The target is BolA-like protein 3 from a mollusc, possibly a single domain of it.

Target sequence: MTEGEQKIFQVLKKKFPKHTEIQVADISGGCGAMFEVSIEAEEFRGLKTVKQHMLVNQALKEEIAQMHGMRINTKVPS

Starting nanobody (VHH) binder, numbered sequentially along the chain: QVQLVESGGGLVQAGDSLTLSCAASGRTDDTDEMGWFRQHPGKEREFVASINVVIGRTYYADSVKGRFTISRDDVKNMVYLQMNSLKPEDTAVYYCAATLWVLKGLPEEFVEYWGQGTQVTVSS

Modelled complex:
Amino acid sequence: MTEGEQKIFQVLKKKFPKHTEIQVADISGGCGAMFEVSIEAEEFRGLKTVKQHMLVNQALKEEIAQMHGMRINTKVPS
Amino acid sequence: QVQLVESGGGLVQAGDSLTLSCAASGRTDDTDEMGWFRQHPGKEREFVASINVVIGRTYYADSVKGRFTISRDDVKNMVYLQMNSLKPEDTAVYYCAATLWVLKGLPEEFVEYWGQGTQVTVSS
């Protein structure tokens, strides 16, 4: 994992203690400009997808300010 | 699959106002950034405005700042473009655009869904 990927992963792990899956990928060739984040967490239950994405954005507010773009995928555990 | 349908275009006079609407349907619950582009006759499509509901920011091309306002109704899955103080130079086909990316502004290469376009004609 790149330094940026590890940083994002650790923030998500702390903010979503009921996660069941977290994946973070730098999709900008390791430049730290563009990331794809996939997270499955119980914290998302009962929320519309936009609200789930807002929680991820709030958790990563500092990191998002430093990047160009992010793709967020959220899922509720089965 | 997201479907975008524009409405509200038409013929107006310079100085008039017009509101464009874009209805999003299908799987719309994760279109985090939506916006408007326009295409003048014989020209490339250009960015007009975008709104990102996850970040909570709006972005505008310099040519429309202060005259156009973008807004979004997440309950109705509607995006609006309020166009004030219209000029003949605003004559174009206006396209609604959407992406699943969280971006700061909306580069055309990141647009994943396009509407069919609505004509706006501003007469002098």

All structures and changes in binding described here are computed predictions, not measurements.

## Step 1: p.Trp101Phe

The swap p.Trp101Phe, in the binder's CDR3, likely leaves complex formation about as favorable as in the starting design, which remains the baseline. Tryptophan lies against target Ile27, Met34, Gly69, Met70 and Arg71. The smaller phenylalanine ring gives up Gly69 and Met70 but keeps the rest, while binder Leu103 comes to rest on target Met34. A single aromatic ring seems enough for this largely nonpolar patch.

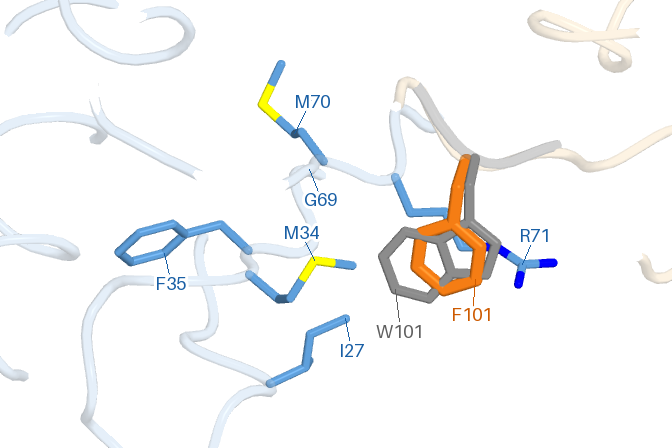
Close-up of p.Trp101Phe with target Ile27, Met34, Gly69, Met70 and Arg71, showing the old side chain in gray, the new one in orange and target residues in blue. These views use one predicted model apiece and draw its polar contacts as dashes; the text goes by what most predictions agree on, which may be fewer bonds.

## Step 2: p.Trp101Leu

The p.Trp101Leu variant's affinity for the target is estimated to be lower than the baseline's, and tryptophan stays. Leucine keeps only target Met34 and Arg71, missing the Ile27 contact that both aromatic residues make. Hydrophobicity alone appears insufficient at this CDR3 position, where the reach and flat face of a ring probably matter.

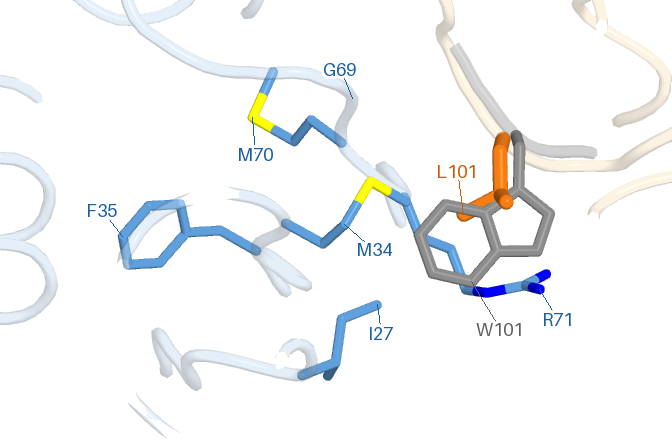
Position 101 in p.Trp101Leu, with target Ile27, Met34, Gly69, Met70 and Arg71.

## Step 3: p.Val102Ile

In predicted binding, p.Val102Ile against the baseline is a tie, so the swap is not kept. Either residue at this CDR3 position forms a backbone-to-backbone hydrogen bond with target Met70 and sits against target Ile72, both in a strand. Both side chains are nonpolar and β-branched, which suits strand-like pairing, and isoleucine's extra carbon finds no new partner.

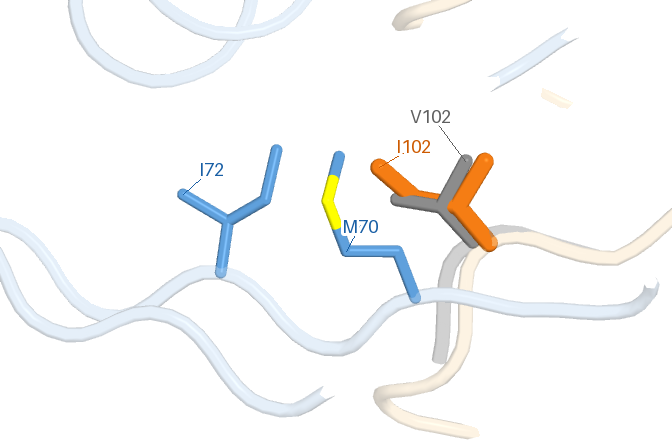
The p.Val102Ile swap beside target Met70 and Ile72.

## Step 4: p.Asp29Glu

In CDR1, p.Asp29Glu likely has little effect on complex formation, and the baseline stands. Aspartate touches Thr49 in a target helix and hydrogen-bonds to it. The longer glutamate keeps the charge and the contact but not the bond, which suggests that this bond contributes little.

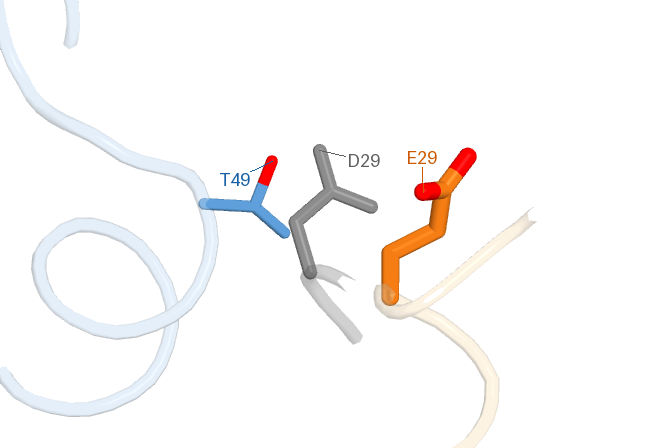
Close-up of p.Asp29Glu next to target Thr49.

## Step 5: p.Lys104Glu

The affinity of the CDR3 variant p.Lys104Glu is estimated to be close to the baseline's, and lysine is retained. Lysine hydrogen-bonds to the backbone of target Ile64, Ala65 and Met67, where a helix runs into a loop and exposed carbonyls typically welcome a positive group. Glutamate cannot donate such bonds and only grazes target His68. The contacts do not explain why this charge reversal costs so little.

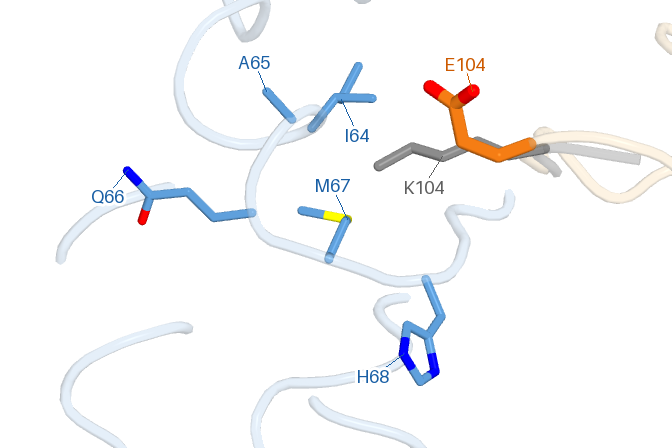
The p.Lys104Glu swap with the target stretch from Ile64 to His68.

## Step 6: p.Val54Ala

Comparing p.Val54Ala with the baseline on predicted binding, the advantage goes to the variant, which becomes the new baseline. This CDR2 position faces a target helix, where valine meets His53 and Asn57, and alanine meets His53 and Met54. Elsewhere, binder Lys104 loses its bond to target Ile64. A plausible reading is that the small methyl group lets CDR2 settle more comfortably against the helix.

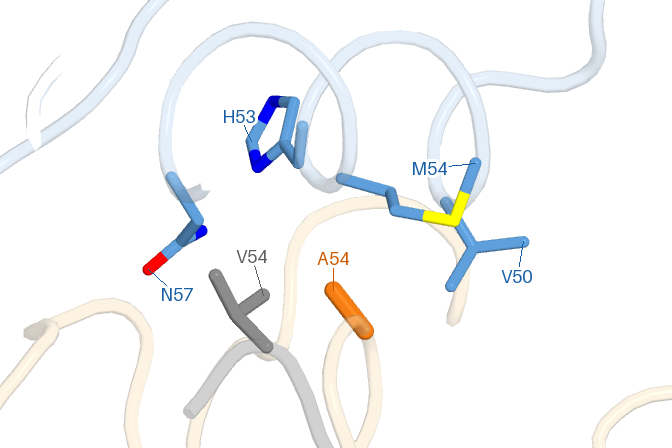
Close-up of p.Val54Ala with target Val50, His53, Met54 and Asn57.

## Step 7: p.Trp101Phe with Ala54

Made on the Ala54 baseline, p.Trp101Phe likely favors complex formation, and it is carried forward. As in step 1, the CDR3 ring keeps target Ile27, Met34 and Arg71 and lets go of Gly69 and Met70. The binder also loses the hydrogen bond from its Asp29 to target Thr49 and the salt bridge from its Glu112 to target Arg71.

These losses do not account for a gain. Since the same swap is neutral alongside Val54, its value may depend on how CDR2 seats the binder.

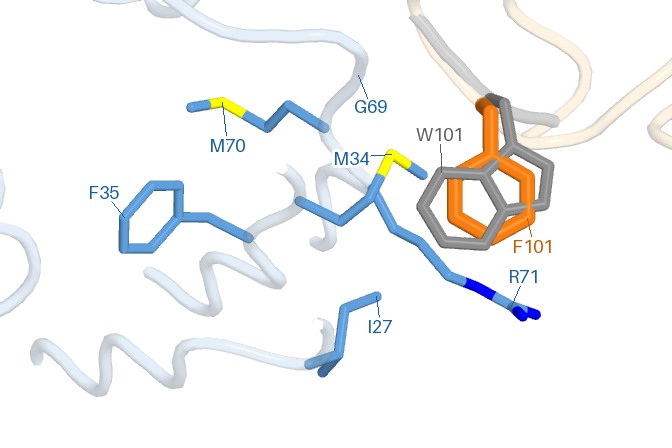
The p.Trp101Phe swap among target Ile27, Met34, Gly69, Met70 and Arg71.

## Step 8: p.Lys104Pro

The p.Lys104Pro variant's affinity is estimated to be far lower than the baseline's, so it is dropped. Proline rests on target His68 but cannot replace lysine's hydrogen bonds to the backbone of target Ala65 and Met67. New contacts from binder Phe101 to target Met70 and from binder Leu103 to target Gly69 do not compensate. Proline's ring may also constrain CDR3 awkwardly.

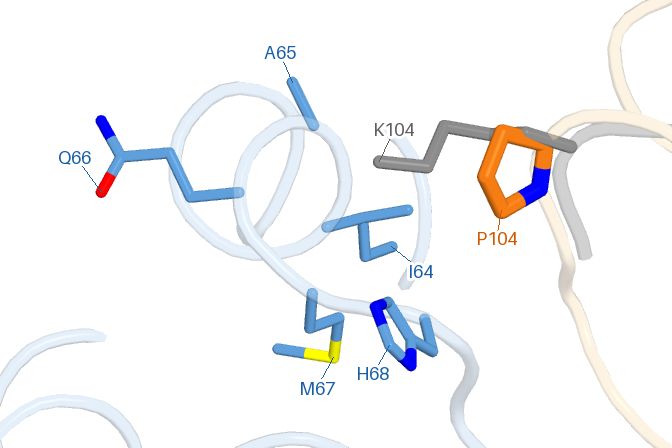
Close-up of p.Lys104Pro with target Ile64, Ala65, Met67 and His68.

## Step 9: p.Val102Ala

For p.Val102Ala, the predicted binding comparison goes to the baseline by a wide margin, and valine stays. In the current baseline, this CDR3 valine nestles against target Ile64, Met70 and Ile72 while pairing with the Met70 backbone. The alanine variant yields no reliable bound arrangement, so its contacts cannot be read. A lone methyl is probably too small to fill this nonpolar site.

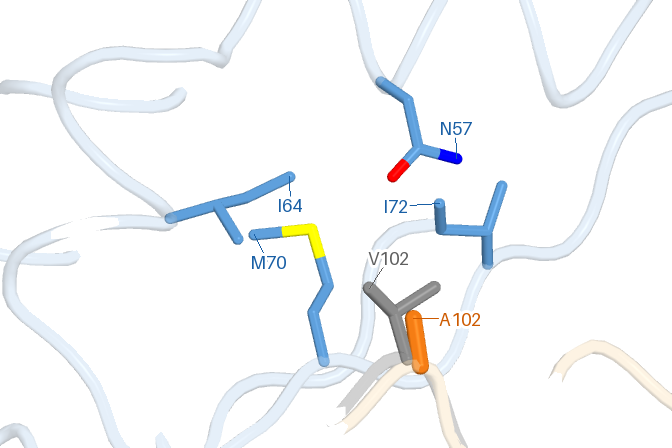
The p.Val102Ala swap with target Asn57, Ile64, Met70 and Ile72.

## Step 10: p.Lys104Thr

The swap p.Lys104Thr likely disfavors complex formation strongly and is not adopted. Threonine only brushes target Ile64, Met67 and His68, and appears too short to reproduce lysine's bonds from CDR3 to the Ala65 and Met67 backbone. A large loss at this position therefore does not require proline's rigidity. Glutamate forfeits the bonds without penalty in step 5, so either they matter more with Ala54 and Phe101 present, or a long polar side chain helps in some other way.

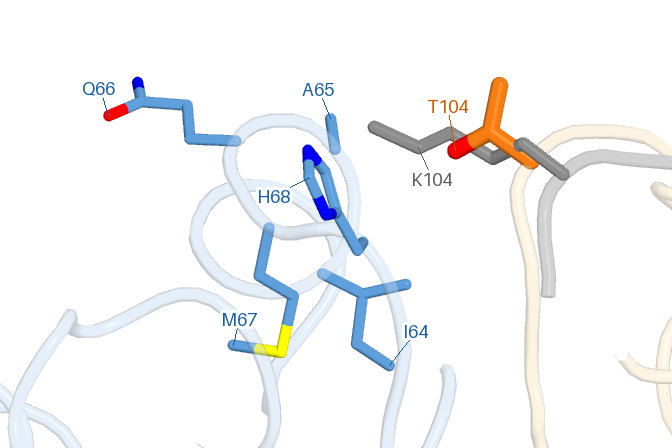
Position 104 in p.Lys104Thr, with target Ile64, Ala65, Met67 and His68.

## Step 11: p.Val102Ser

With p.Val102Ser in CDR3, estimated affinity falls below the baseline's, and the swap is discarded. Serine preserves the backbone pairing with target Met70 but loses valine's packing against Ile64, Met70 and Ile72. It hydrogen-bonds to target Asn57, while binder Asn52 loses its own bond to that residue. Binder Leu103 picks up target Met34, and binder Lys104 regains target Ile64.

These additions seem a poor trade for nonpolar packing, though the hydroxyl's bond may be why serine fares less badly than alanine.

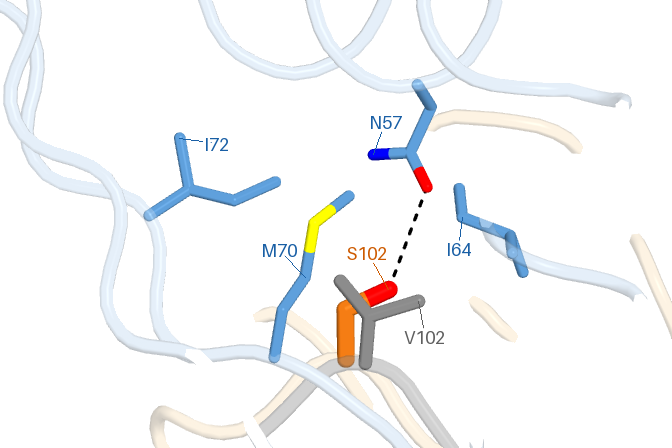
Close-up of p.Val102Ser with target Asn57, Ile64, Met70 and Ile72.

## Step 12: p.Leu100His

Between p.Leu100His and the baseline, the variant has the advantage in predicted binding and takes over as baseline. Both leucine and histidine at this CDR3 position lie against target Arg71, so the contacts alone do not explain the gain. A flat, polar imidazole may be a better neighbor for arginine's guanidinium group than an aliphatic side chain is.

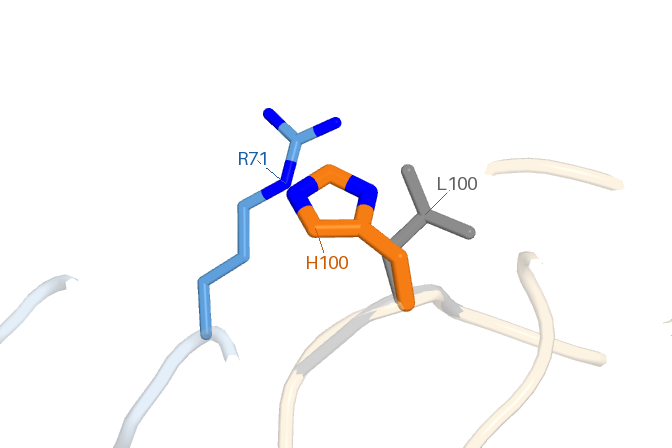
The p.Leu100His swap beside target Arg71.

## Step 13: p.Leu103Phe

In CDR3, p.Leu103Phe likely disfavors complex formation, and leucine is kept. Leucine makes only glancing contact with target His68 and Gly69, whereas phenylalanine presses against both and against Met34. Binder Lys104 gains packing on target Ala65, but binder Val102 loses target Ile72. The larger ring may shift the loop and pull valine partly out of its site, so more contact need not mean a better fit.

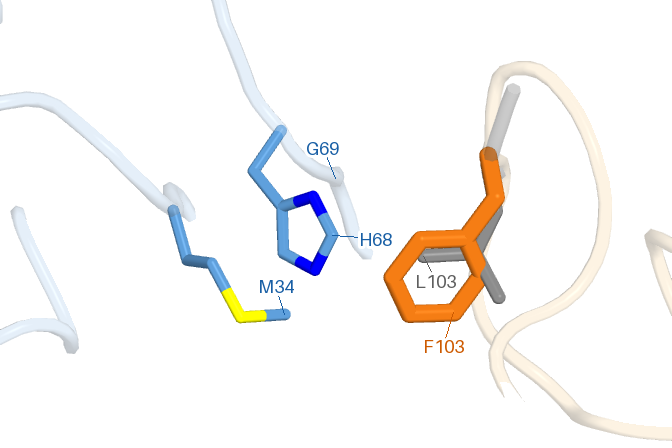
Close-up of p.Leu103Phe with target Met34, His68 and Gly69.

## Step 14: p.Phe101Asp

The affinity of p.Phe101Asp is estimated to be far below the baseline's, so phenylalanine remains. Aspartate trades the CDR3 ring's packing on target Met34 and Arg71 for a salt bridge with Arg71. Binder Asp29 recovers its hydrogen bond to target Thr49, and binder His100 bonds to target Asn73 and the Ile72 backbone. As with leucine in step 2, the inference is that this patch needs an aromatic face, which added polar bonds do not replace.

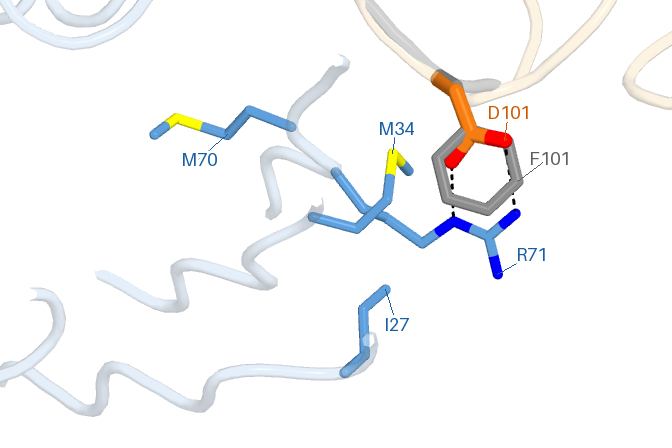
The p.Phe101Asp swap among target Ile27, Met34, Met70 and Arg71.

## Step 15: p.Lys104Pro with His100

Set against the His100 baseline, p.Lys104Pro is at a large disadvantage in predicted binding and is left out. As in step 8, contact with target His68 replaces the hydrogen bonds from CDR3 to the backbone of target Ala65 and Met67. Histidine at position 100 does not appear to make lysine any more dispensable.

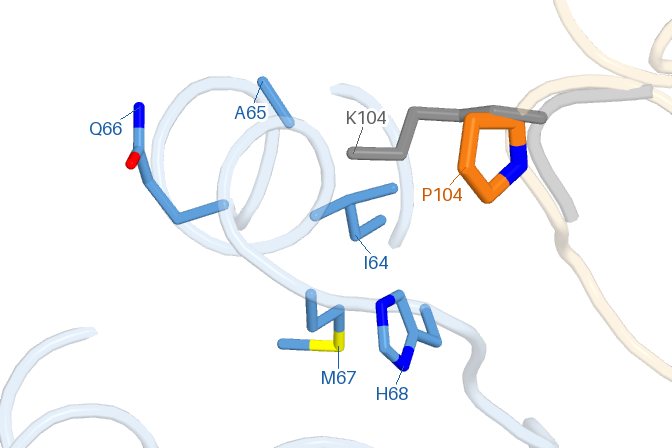
Position 104 in p.Lys104Pro, with the target stretch from Ile64 to His68.

## Step 16: p.Ala54Trp

The CDR2 swap p.Ala54Trp likely disfavors complex formation heavily, and alanine stays. Alanine fits against target His53 and Met54, while the tryptophan variant gives no dependable model of the complex. Together with the gain on going from valine to alanine, this suggests there is little room against the helix.

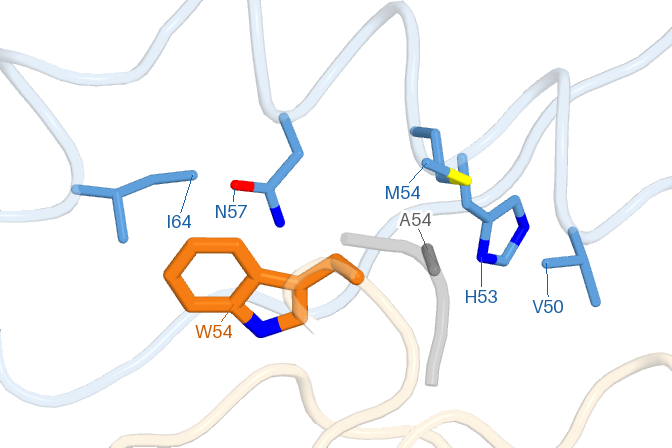
Close-up of p.Ala54Trp with target Val50, His53, Met54, Asn57 and Ile64.

## Step 17: p.Thr58Pro

The p.Thr58Pro variant's affinity is estimated to be similar to the baseline's, which is left unchanged. Neither threonine nor proline at this CDR2 position makes lasting contact with the target. The binder seems to tolerate the stiffer backbone here without gaining from it.

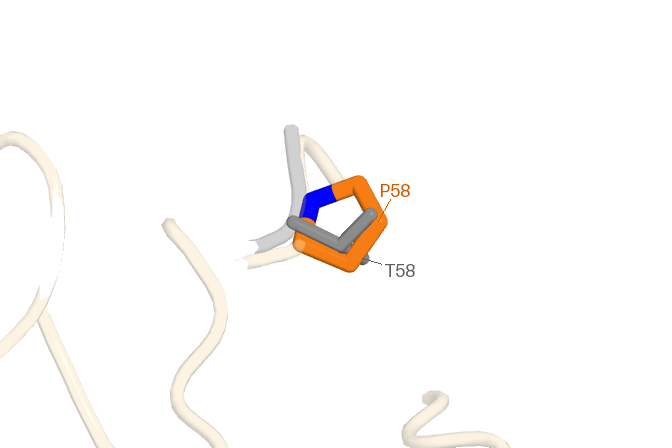
Close-up of p.Thr58Pro, with no target residue near enough to be drawn.

## What the predictions favor

The best design overall is the baseline from step 12, carrying p.Val54Ala, p.Leu100His and p.Trp101Phe. It is predicted to bind far better than the starting design, and its interface is modelled with confidence.

Final sequence: QVQLVESGGGLVQAGDSLTLSCAASGRTDDTDEMGWFRQHPGKEREFVASINVAIGRTYYADSVKGRFTISRDDVKNMVYLQMNSLKPEDTAVYYCAATHFVLKGLPEEFVEYWGQGTQVTVSS

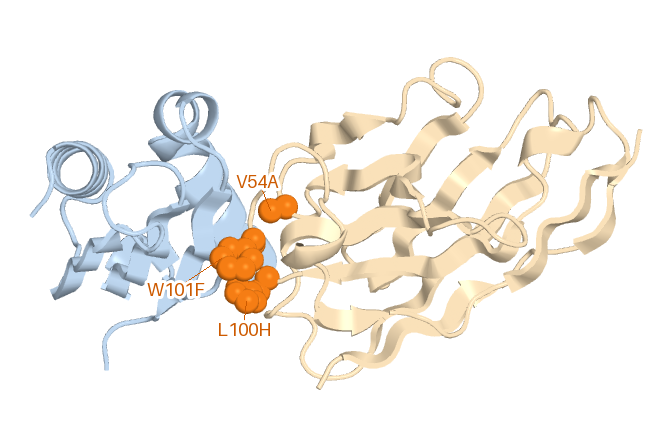
The whole final complex, with the target in pale blue, the binder in pale orange and the side chains that differ from the start as orange spheres.

Against the target's strands and neighboring loop, the predictions favor a CDR3 with histidine over leucine at 100, beside target Arg71, and an aromatic ring at 101, preferably phenylalanine, on Met34 and Arg71. Position 102 needs a branched nonpolar residue, valine or isoleucine, that packs against target Ile72 while pairing with the Met70 backbone. Lysine is the safest choice at 104, where it reaches the backbone of target Ala65 and Met67.

Against the helix bearing target His53 and Met54, they favor a small residue, alanine, at binder position 54. Binder Asp32, Asn52, Ile55 and framework Asp74 also meet this helix, and Phe110 lies on target Met34 and His68, but none of these is tested by a swap.

The choices to avoid are leucine or aspartate at 101, alanine or serine at 102, phenylalanine at 103, proline or threonine at 104, and tryptophan at 54. Extra polar bonds are not predicted to make up for lost packing at 101 or 102.